The target is a VRR-NUC domain-containing protein, known from a marine sediment metagenome; VRR-NUC domains belong to a family of nuclease-like folds. The binder is a nanobody, a single antibody domain that reaches its target mainly through three loops, CDR1 to CDR3. Structures and outcomes alike are computed by a prediction model, and nothing here has been measured in an assay.

Target sequence: MPKQGPEYRFRTRLCRRFDWAGYVAVKCAGSRPFDLIVMKGGYVAAVELKALGEDISPEQRSMQVRLAEQAGIDLILLRQYPRGRVLAVSLLEGDLSERGLQMLIEVLEGFLVDE

Starting binder sequence: QVQLVESGGGLVQAGGSLRLSCAASGRIFSNDLMGWFRQAPGKEREIVGAIRWSDGKPYYADSVRGRVTISRDYAQNTVYLQMNSLKPEDTAVYYCAAVEVKKLGGGGYEFLRIYWGQGTQVTVSS

Folding the sequences together gives this model.
């Protein structure tokens, strides 16, 4: 896997943002079961990163959903779009938790384009 | 387009209180978040808290939870940050920000862009 592609750069910046926001970010070996696990103050979330045009296989998604539900944690897909936009999607049923939305605000402001 | 103007900064003694205001001109959409960030010398800018425009629901960073209150005046397009029990560590430039957010079906959010105010200095003396 190239270590300098768009997803690698997004992941690198994102981990730096998590660190500055006070989260412990754990990069999972081989991106299994998730790309990242992030933790702060009793909150835990699993984070999957995808570049434009990449998808999670149905089998991987089913496994990740099962694990996140068993652990009682958020499972969030992040995708950076051109012009500084960021898509954040809960892969579990329902909306993001309020704590998950707070985490996204804390972390993503540095990626958004300033008007 | 949104323009943001902060006011209310200044010098205050440790243990004191201060109220910052942020007046927005332009359109604020219902899923937008308005919030406060701060940047101390030599540090990265960090969130203080935010409020969802539609329902006034606040979110706070853990470092300030219990010491700050964010509120909004819907009619005047204004957001406030009430800070109490101020410490020298709270010394920073405080920025108002508006984050344009589009809520998608199925539990998704698209974060589109951020607008920044000019910043207002808060200095807490010991």
């Amino acid at each position: 896997m190239p270590k300098q592609g768009p997803e690698y750069r997004f992941r690198t910046r994102l981990c730096r943002r998590f660190d500055w926001a006070g989260y412990v970010a754990v990069k999972c070996a081989g991106s299994r079961p998730f790309d990242l696990i992030v933790m702060k103050g009793g909150y835990v979330a699993a984070v999957e990163l995808k570049a434009l045009g990449e998808d999670i296989s149905p089998e991987q998604r089913s496994m990740q959903v099962r694990l996140a539900e068993q652990a009682g944690i958020d499972l969030i897909l992040l995708r950076q779009y051109p012009r500084g936009r960021v898509l954040a999607v809960s892969l579990l049923e329902g909306d993001l938790s309020e704590r998950g939305l707070q985490m996204l605000i804390e972390v993503l402001e540095g990626f958004l384009v300033d008007e | 387009q949104v323009q943001l103007v902060e006011s209310g900064g200044g010098l205050v003694q440790a243990g004191g209180s201060l109220r910052l205001s942020c007046a927005a001109s332009g359109r604020i959409f219902s899923n937008d978040l308005m919030g406060w960030f701060r940047q101390a010398p030599g540090k990265e800018r960090e969130i203080v808290g935010a409020i969802r425009w539609s329902d006034g629901k606040p979110y706070y960073a853990d470092s300030v939870r219990g010491r700050v209150t964010i509120s909004r005046d819907y009619a005047q397009n204004t957001v406030y940050l009430q800070m109490n029990s101020l410490k020298p560590e709270d010394t920073a430039v405080y920025y108002c920000a508006a984050v344009e957010v589009k809520k998608l079906g199925g539990g998704g959010y698209e974060f589109l862009r951020i607008y920044w105010g000019q910043g207002t200095q808060v200095t807490v003396s010991s």

Residues are numbered sequentially along each chain, not by an antibody scheme.

In the starting model, the binder's long CDR3 does most of the work. Its backbone pairs with a target strand: Phe111 with Val86, Tyr109 with Ala88 and Gly107 with Ser90. The Phe111 side chain also reaches the target's helices, touching Leu104, Leu108 and Leu112. Around this core sit charged pairs: the binder's Lys57 with the target's Glu98, Lys103 with Asp95, Glu110 with Arg85, and Arg113 with Glu115. Leu33 in CDR1 and Tyr59 in CDR2 both lie against the target's Ile105.

Each trial below is made on the running best, which changes only when a trial improves on it.

## Trial 1: Gly106Pro and Tyr115Arg

Both replacements fall in CDR3. Together they are predicted to bind better, and both carry forward. Tyr115 rests on the target's Glu115. Arg115 keeps that contact, adds a salt bridge with Asp114, and its side chain hydrogen-bonds to the backbone of Glu115. Position 106 has only slight contact before and after. A positive side chain plausibly suits this acidic end of the target, but the pair is not separated, so neither replacement can claim the gain.

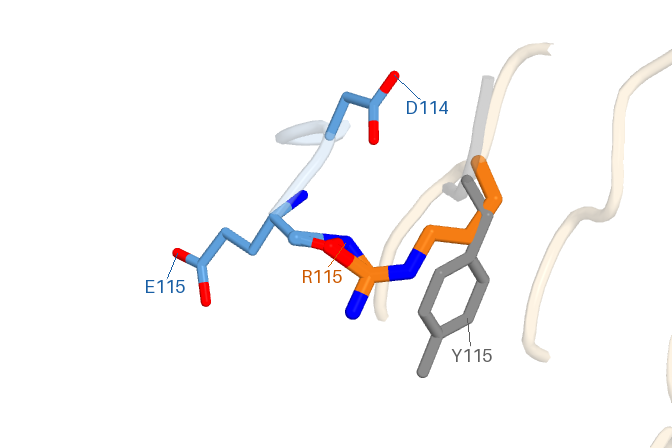
Tyr115Arg beside the target's Asp114 and Glu115, with the old side chain in gray, the new one in orange and the target residues in blue. The close-ups each come from a single predicted structure, whose polar contacts are dashed; some don't hold up in repeat predictions, and the text doesn't count them.

## Trial 2: Leu112Lys and Arg115Tyr

This pair alters two CDR3 positions, returning 115 to its original residue. It is expected to be a weaker binder, so the running best stands. Tyr115 loses the salt bridge with Asp114 and only grazes that residue. Leu112 lies against the target's Arg85, and Lys112 touches it only lightly. Like charges may repel there, though the result belongs to both replacements.

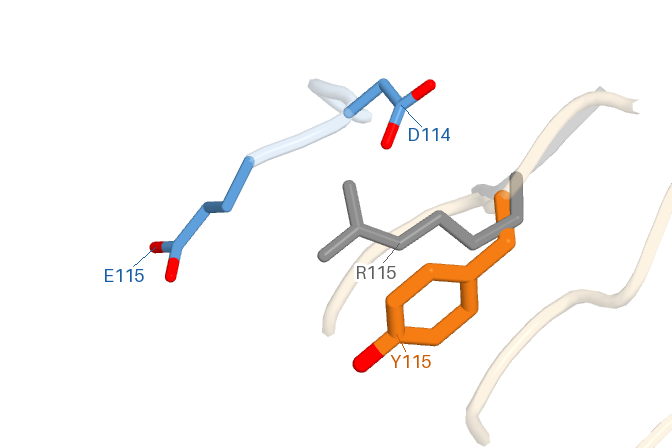
Arg115Tyr beside the target's Asp114 and Glu115.

## Trial 3: Arg52Gly and Gly107Ala

One replacement is in CDR2, the other in CDR3. The combination is computed to be strongly unfavorable and is dropped. Position 52 has no steady target contact either way. Ala107 keeps the backbone pairing with the target's Ser90, but its own backbone bond to Asp95 disappears, as does the one from Tyr109 to Asp95. Even a methyl group may crowd this spot, although the trial does not isolate it.

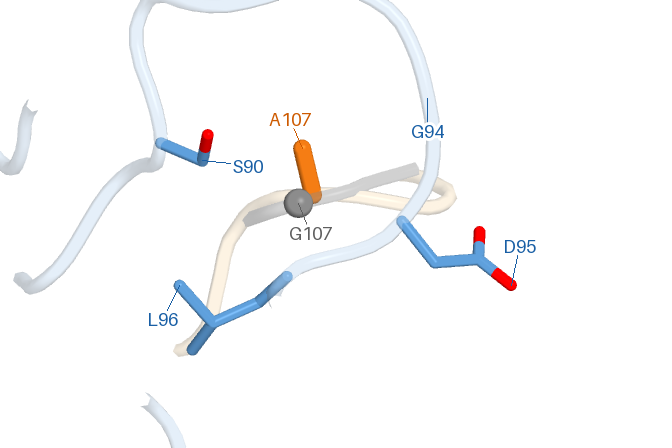
Gly107Ala near the target's Ser90, Gly94, Asp95 and Leu96.

## Trial 4: Leu33Phe

This single replacement is in CDR1. It is expected to help, and Phe33 joins the running best. Leu33 packs against the target's Ile105; Phe33 covers both Ile105 and Leu101, while Tyr59 gives up its contact with Leu101. The larger, aromatic side chain probably fills this greasy patch on the helix more fully.

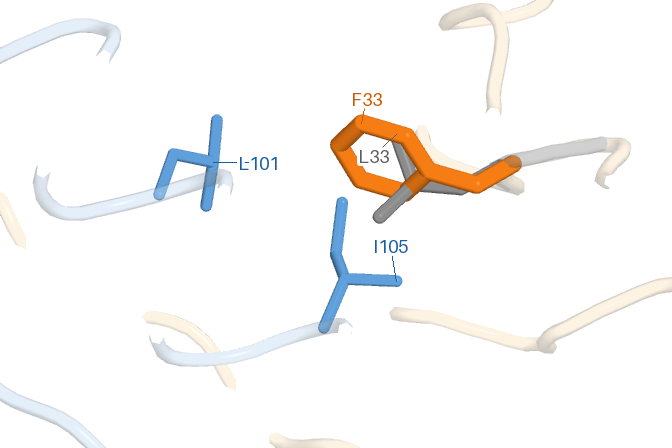
Leu33Phe against the target's Leu101 and Ile105.

## Trial 5: Phe33Met and Gly107Pro

CDR1 and CDR3 each take one replacement. The result is predicted to bind far worse, and the running best is kept. Before the change, Phe33 packs on Leu101 and Ile105, and Gly107 pairs through its backbone with Ser90. Afterwards the model finds no placement it can trust, so there are no new contacts to read. Proline lacks the backbone N–H that other residues offer, which may disturb the strand pairing, but Met33 could share the blame.

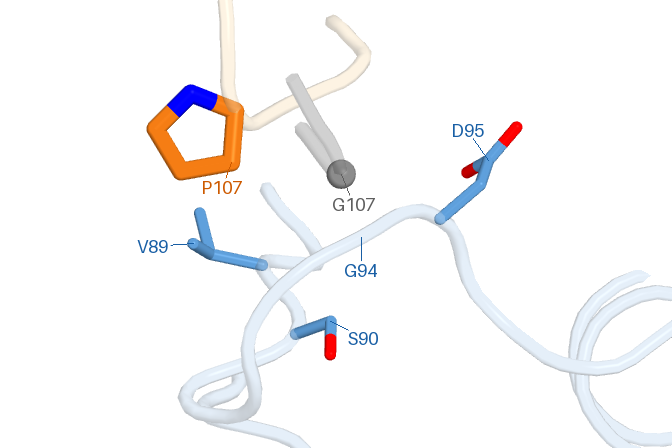
Gly107Pro near the target's Val89, Ser90, Gly94 and Asp95, with the variant laid onto the earlier design's pose.

## Trial 6: Tyr109Arg and Ile114Val

Both positions are in CDR3. The pair is expected to hurt badly and goes no further. Tyr109 is well engaged: its backbone pairs with the target's Ala88, it hydrogen-bonds to Asp95, and its ring lies against Asp95, Leu96 and Leu101. Ile114 packs on Leu112. With both replaced, the predicted placement is unreliable. Arginine has no aromatic ring to put against the leucines, a likely but unisolated cause.

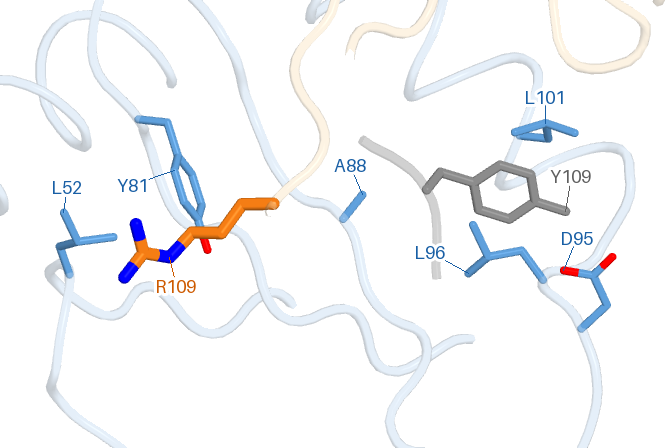
Tyr109Arg near the target's Leu52, Tyr81, Ala88, Asp95, Leu96 and Leu101, with the variant laid onto the earlier design's pose.

## Trial 7: Gly107Leu

Here CDR3 position 107 is changed alone. The variant is computed to be unfavorable, and glycine stays. Leu107 still pairs through its backbone with the target's Ser90, and no other contact is recorded as lost, so the contacts do not explain the result. Added bulk in a tight place is a reasonable guess.

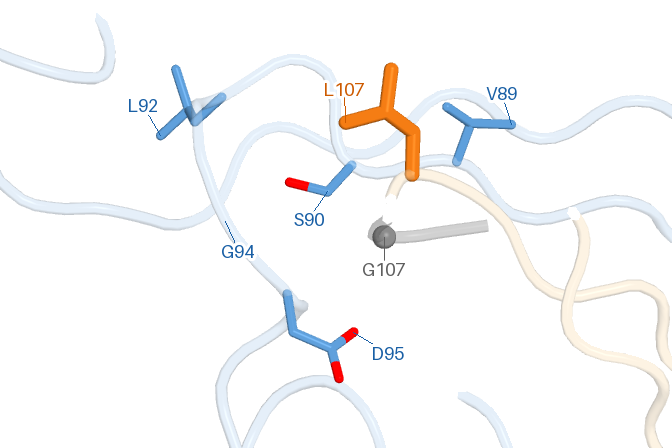
Gly107Leu near the target's Val89, Ser90, Leu92, Gly94 and Asp95.

## Trial 8: Tyr59Glu and Ile114Phe

The replacements sit in CDR2 and CDR3. Together they are predicted to bind worse, leaving the running best unchanged. Tyr59 rests on the target's Glu98 and Gln102; Glu59 leaves Glu98 for Arg99. Phe114 spreads over Ile105, Leu108, Glu109 and Leu112, yet its backbone pairing with Val113 is gone, as is the salt bridge between the binder's Lys103 and Asp95. The lost pairings may outweigh the extra packing.

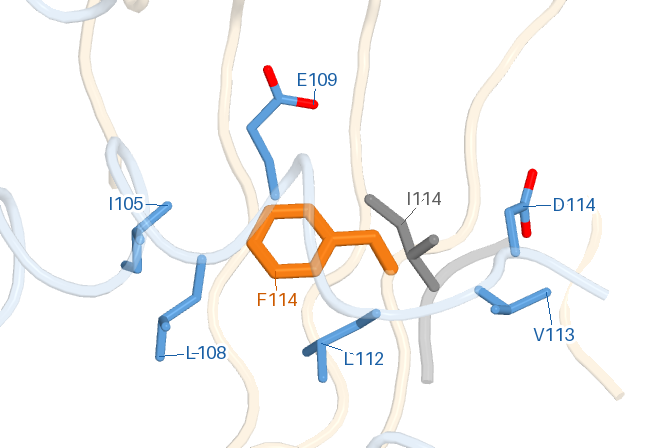
Ile114Phe near the target's Ile105, Leu108, Glu109, Leu112, Val113 and Asp114.

## Trial 9: Arg52Val and Ile114Asn

CDR2 and CDR3 each change at one position. The outcome is strongly unfavorable by computation, and neither replacement is kept. Arg52 merely brushes the target's Leu101, and Val52 has no steady contact. Asn114 actually gains hydrogen bonds, to Asp114 and to the backbone of Glu109, while still touching Leu112. The contact list therefore does not account for the drop; a polar side chain beside Leu112 may be a poor match.

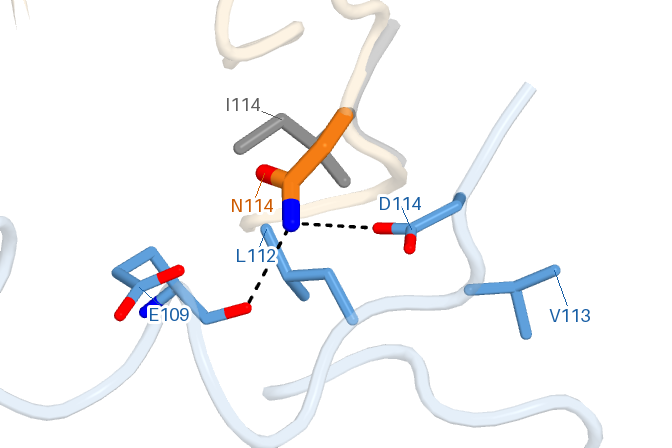
Ile114Asn near the target's Glu109, Leu112, Val113 and Asp114.

## Trial 10: Lys103Ala and Tyr109Lys

Two CDR3 residues that both engage the target's Asp95 are replaced. The variant is expected to be a much weaker binder and is set aside. Lys103 forms a salt bridge with Asp95, which alanine cannot do. Lys109 has no ring to lay against Leu96 and Leu101. No dependable placement emerges, and the two effects cannot be told apart.

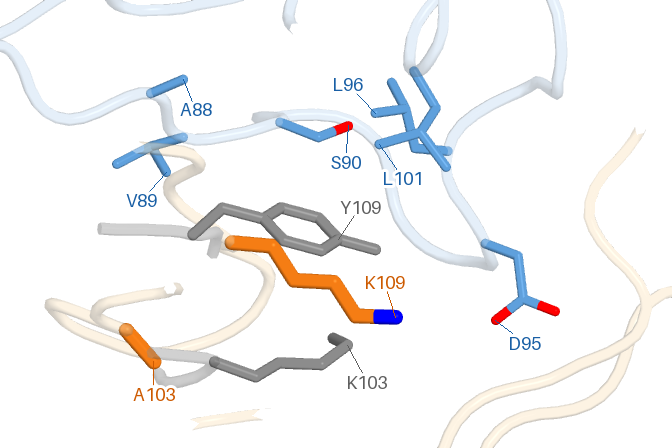
Tyr109Lys and Lys103Ala near the target's Ala88, Val89, Ser90, Asp95, Leu96 and Leu101.

## Trial 11: Ile114Leu and Arg115Tyr

These are neighbors near the end of CDR3. The pair is predicted to bind far worse, so the running best remains. Leu114 still packs on the target's Leu112 and adds Glu109, but loses its backbone pairing with Val113. Tyr115 keeps contact with Glu115 and gives up the salt bridge with Asp114. Losing a charge match is one plausible cause among several.

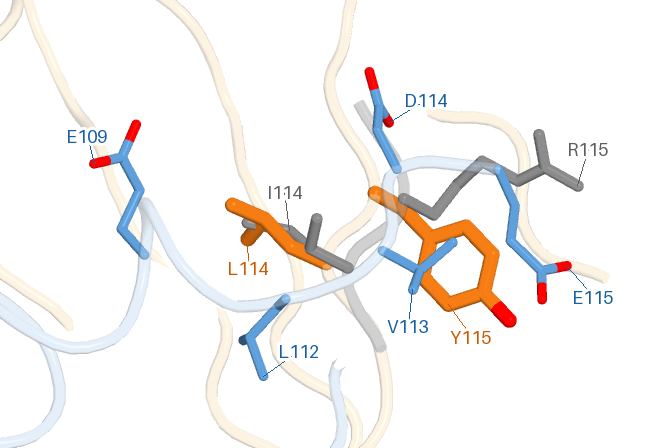
Ile114Leu and Arg115Tyr near the target's Glu109, Leu112, Val113, Asp114 and Glu115.

## Trial 12: Arg52Lys and Glu110Met

One replacement is in CDR2, the other in CDR3. Together they are computed to be favorable, and both enter the running best. Glu110 forms a salt bridge with the target's Arg85; Met110 forgoes it and packs on Tyr81 and Leu87 instead. Position 52 goes from a faint touch on Leu101 to no steady contact. Hydrophobic packing at 110 may be worth more than the charge pair, though the trial does not prove it.

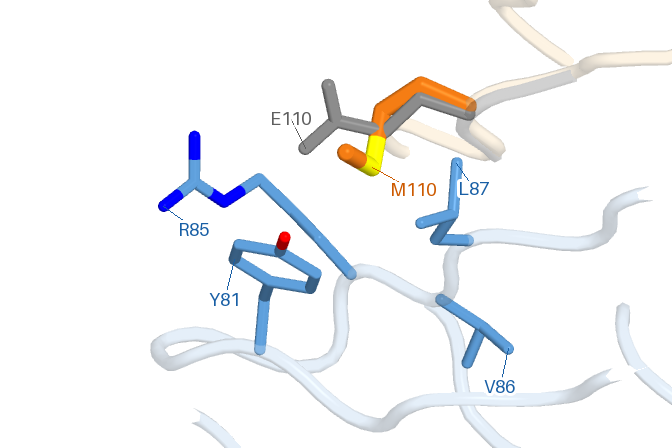
Glu110Met near the target's Tyr81, Arg85, Val86 and Leu87.

## Trial 13: Leu104Phe and Arg113Asn

Both replacements are in CDR3. They are expected to make little difference, and the running best is retained. Leu104 has only a light touch on the target's Leu87, and Phe104 has no steady contact. Asn113 loses the salt bridge with Glu115, keeping faint contact with Leu112 and Val113. That bridge may contribute little, unless the two replacements offset each other.

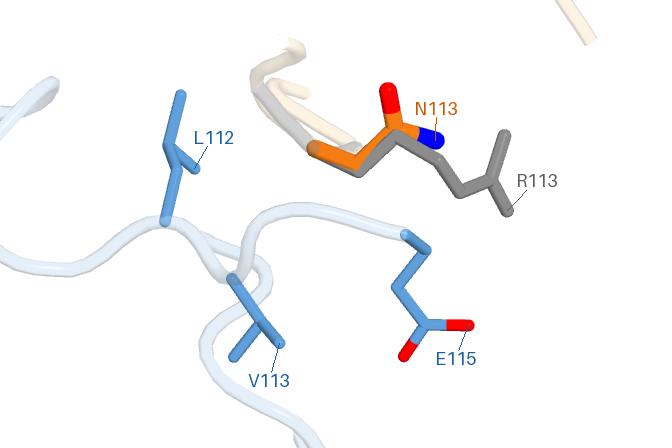
Arg113Asn near the target's Leu112, Val113 and Glu115.

## Trial 14: Leu112Arg and Arg115Tyr

Again two CDR3 positions change at once. The pair is predicted to bind worse and is not carried forward. Arg112 lightly touches the same target residues as Leu112: Arg83, Arg85 and Leu112. Tyr115 loses the salt bridge with Asp114. A positive side chain among arginines is an unpromising match, but position 115 confounds the reading.

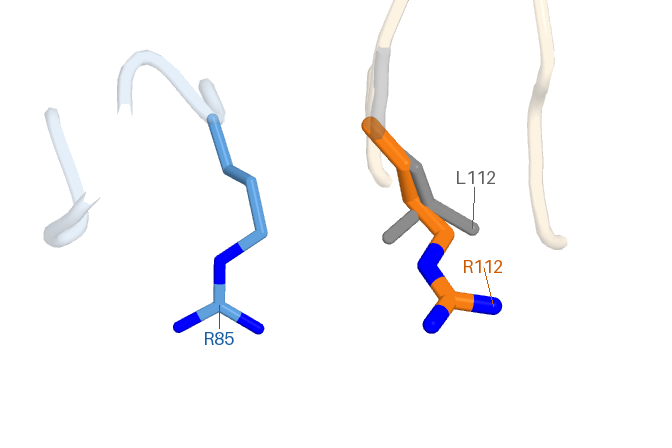
Leu112Arg near the target's Arg85.

## Trial 15: Phe111Leu

A single replacement falls at the center of CDR3. It is expected to hurt badly, and phenylalanine stays. Phe111 pairs through its backbone with the target's Val86 while its ring packs on Leu104, Leu108 and Leu112. With Leu111 the model no longer settles on a trustworthy pose. The smaller side chain, lacking a ring, probably fills the pocket poorly.

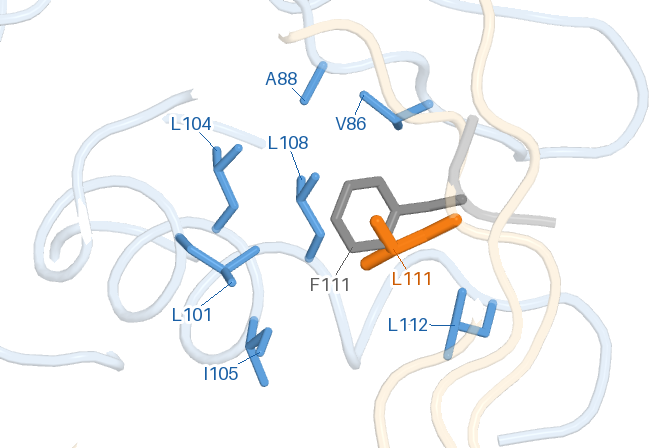
Phe111Leu near the target's Val86, Ala88, Leu101, Leu104, Ile105, Leu108 and Leu112.

## Trial 16: Phe33Ile and Phe111Trp

CDR1 and CDR3 each lose a phenylalanine. The variant is computed to be highly unfavorable, and both phenylalanines are kept. They pack on neighboring parts of the target's helical surface, Phe33 on Leu101 and Ile105, Phe111 on Leu104, Leu108 and Leu112. The new placement is too uncertain to interpret. Tryptophan may be too large at 111, but Ile33 is an equal suspect.

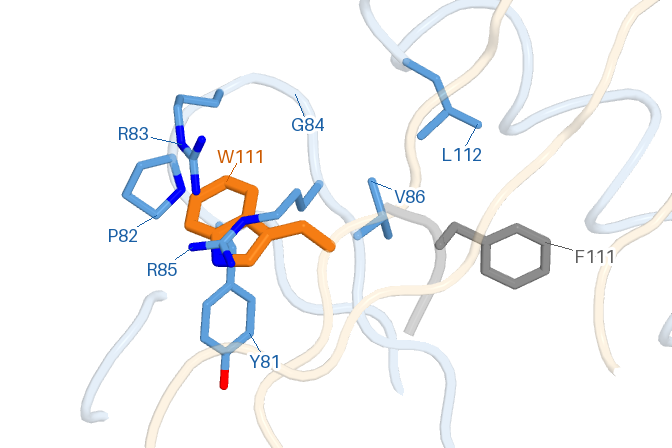
Phe111Trp near the target's Tyr81, Pro82, Arg83, Gly84, Arg85, Val86 and Leu112, with the variant laid onto the earlier design's pose.

## Trial 17: Tyr109Met and Arg115Leu

Both replacements lie in CDR3. The result is predicted to bind far worse and is rejected. The whole pose shifts: the backbone of residue 109 now pairs with the target's Ser90 rather than Ala88, and contacts with Leu96 and Leu101 vanish. Leu115 finds no steady contact, and Lys57 loses its salt bridge with Glu98. Met109 is hydrophobic but has no aromatic ring, and Leu115 has no charge; either could matter.

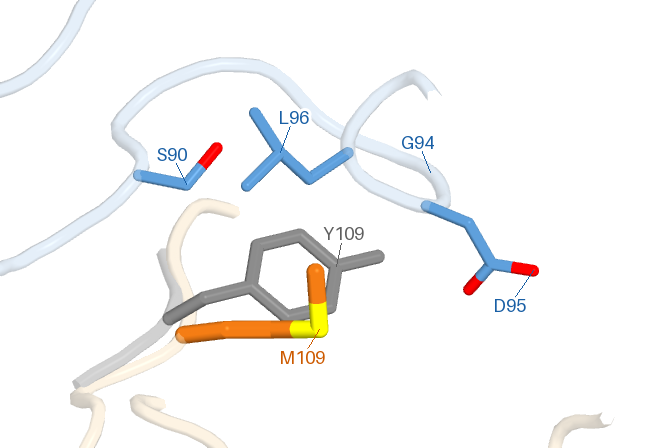
Tyr109Met near the target's Ser90, Gly94, Asp95 and Leu96, with the old binder laid onto the new pose.

## Trial 18: Tyr59Lys and Gly107Tyr

The replacements are in CDR2 and CDR3. Together they are expected to make a much weaker binder, and the running best holds. Lys59 barely meets the target's Glu98, and Tyr107 swaps the backbone pairing with Ser90 for packing on Glu93. Lys57 also loses its salt bridge with Glu98. A bulky side chain at 107 probably displaces the loop, though Lys59 may contribute.

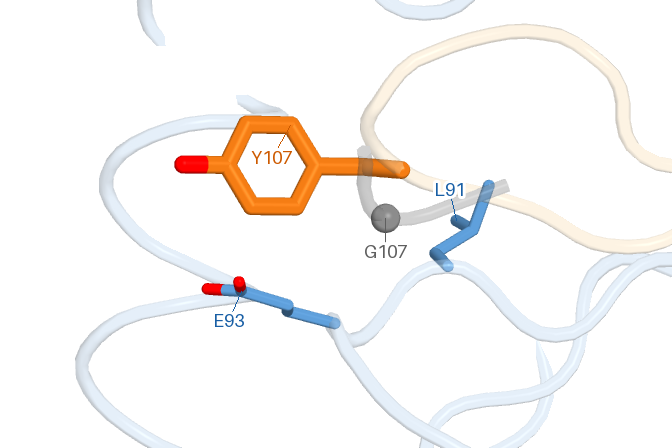
Gly107Tyr near the target's Leu91 and Glu93, with the old binder laid onto the new pose.

## What this target wants from a binder

The overall best is the design reached in Trial 12, carrying Phe33, Lys52, Pro106, Met110 and Arg115. It is predicted to bind far better than the start.

Final binder sequence: QVQLVESGGGLVQAGGSLRLSCAASGRIFSNDFMGWFRQAPGKEREIVGAIKWSDGKPYYADSVRGRVTISRDYAQNTVYLQMNSLKPEDTAVYYCAAVEVKKLGPGGYMFLRIRWGQGTQVTVSS

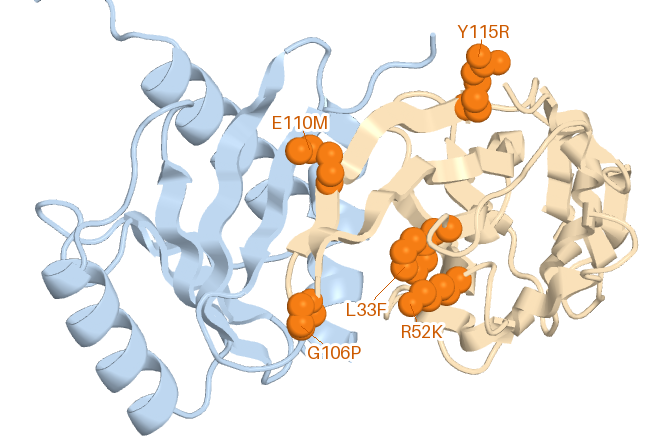
The whole final complex, with the target in pale blue, the binder in pale orange and the side chains that differ from the start as orange spheres.

The predictions favor a CDR3 that pairs with the target's strand from Val86 to Ser90 while placing aromatic rings against the nearby helices. Phe111 looks central: leucine alone is strongly unfavorable there, and tryptophan fares no better in a pair. Tyr109 also seems hard to replace, since arginine, lysine and methionine all fail, though always with a partner. Position 107 favors glycine; leucine alone hurts, and alanine, proline and tyrosine appear only in losing pairs.

On the helix, Phe33 is the clearest gain, because it was tested alone. At 110, a hydrophobic methionine appears to suit Tyr81 and Leu87, with the credit shared with Lys52. At 114, isoleucine outlasts every alternative tried, all of them in pairs.

Charge matters at the edges. Arg115 suits the acidic Asp114 and Glu115, and every pair that removes it is unfavorable. Lys57 and Lys103 face Glu98 and Asp95, and are best kept, though neither has been tested alone. The Arg113 bridge to Glu115 looks less essential. What the predictions advise against is bulk at 107, loss of the rings at 109 and 111, and, more tentatively, positive charge at 112 near Arg83 and Arg85.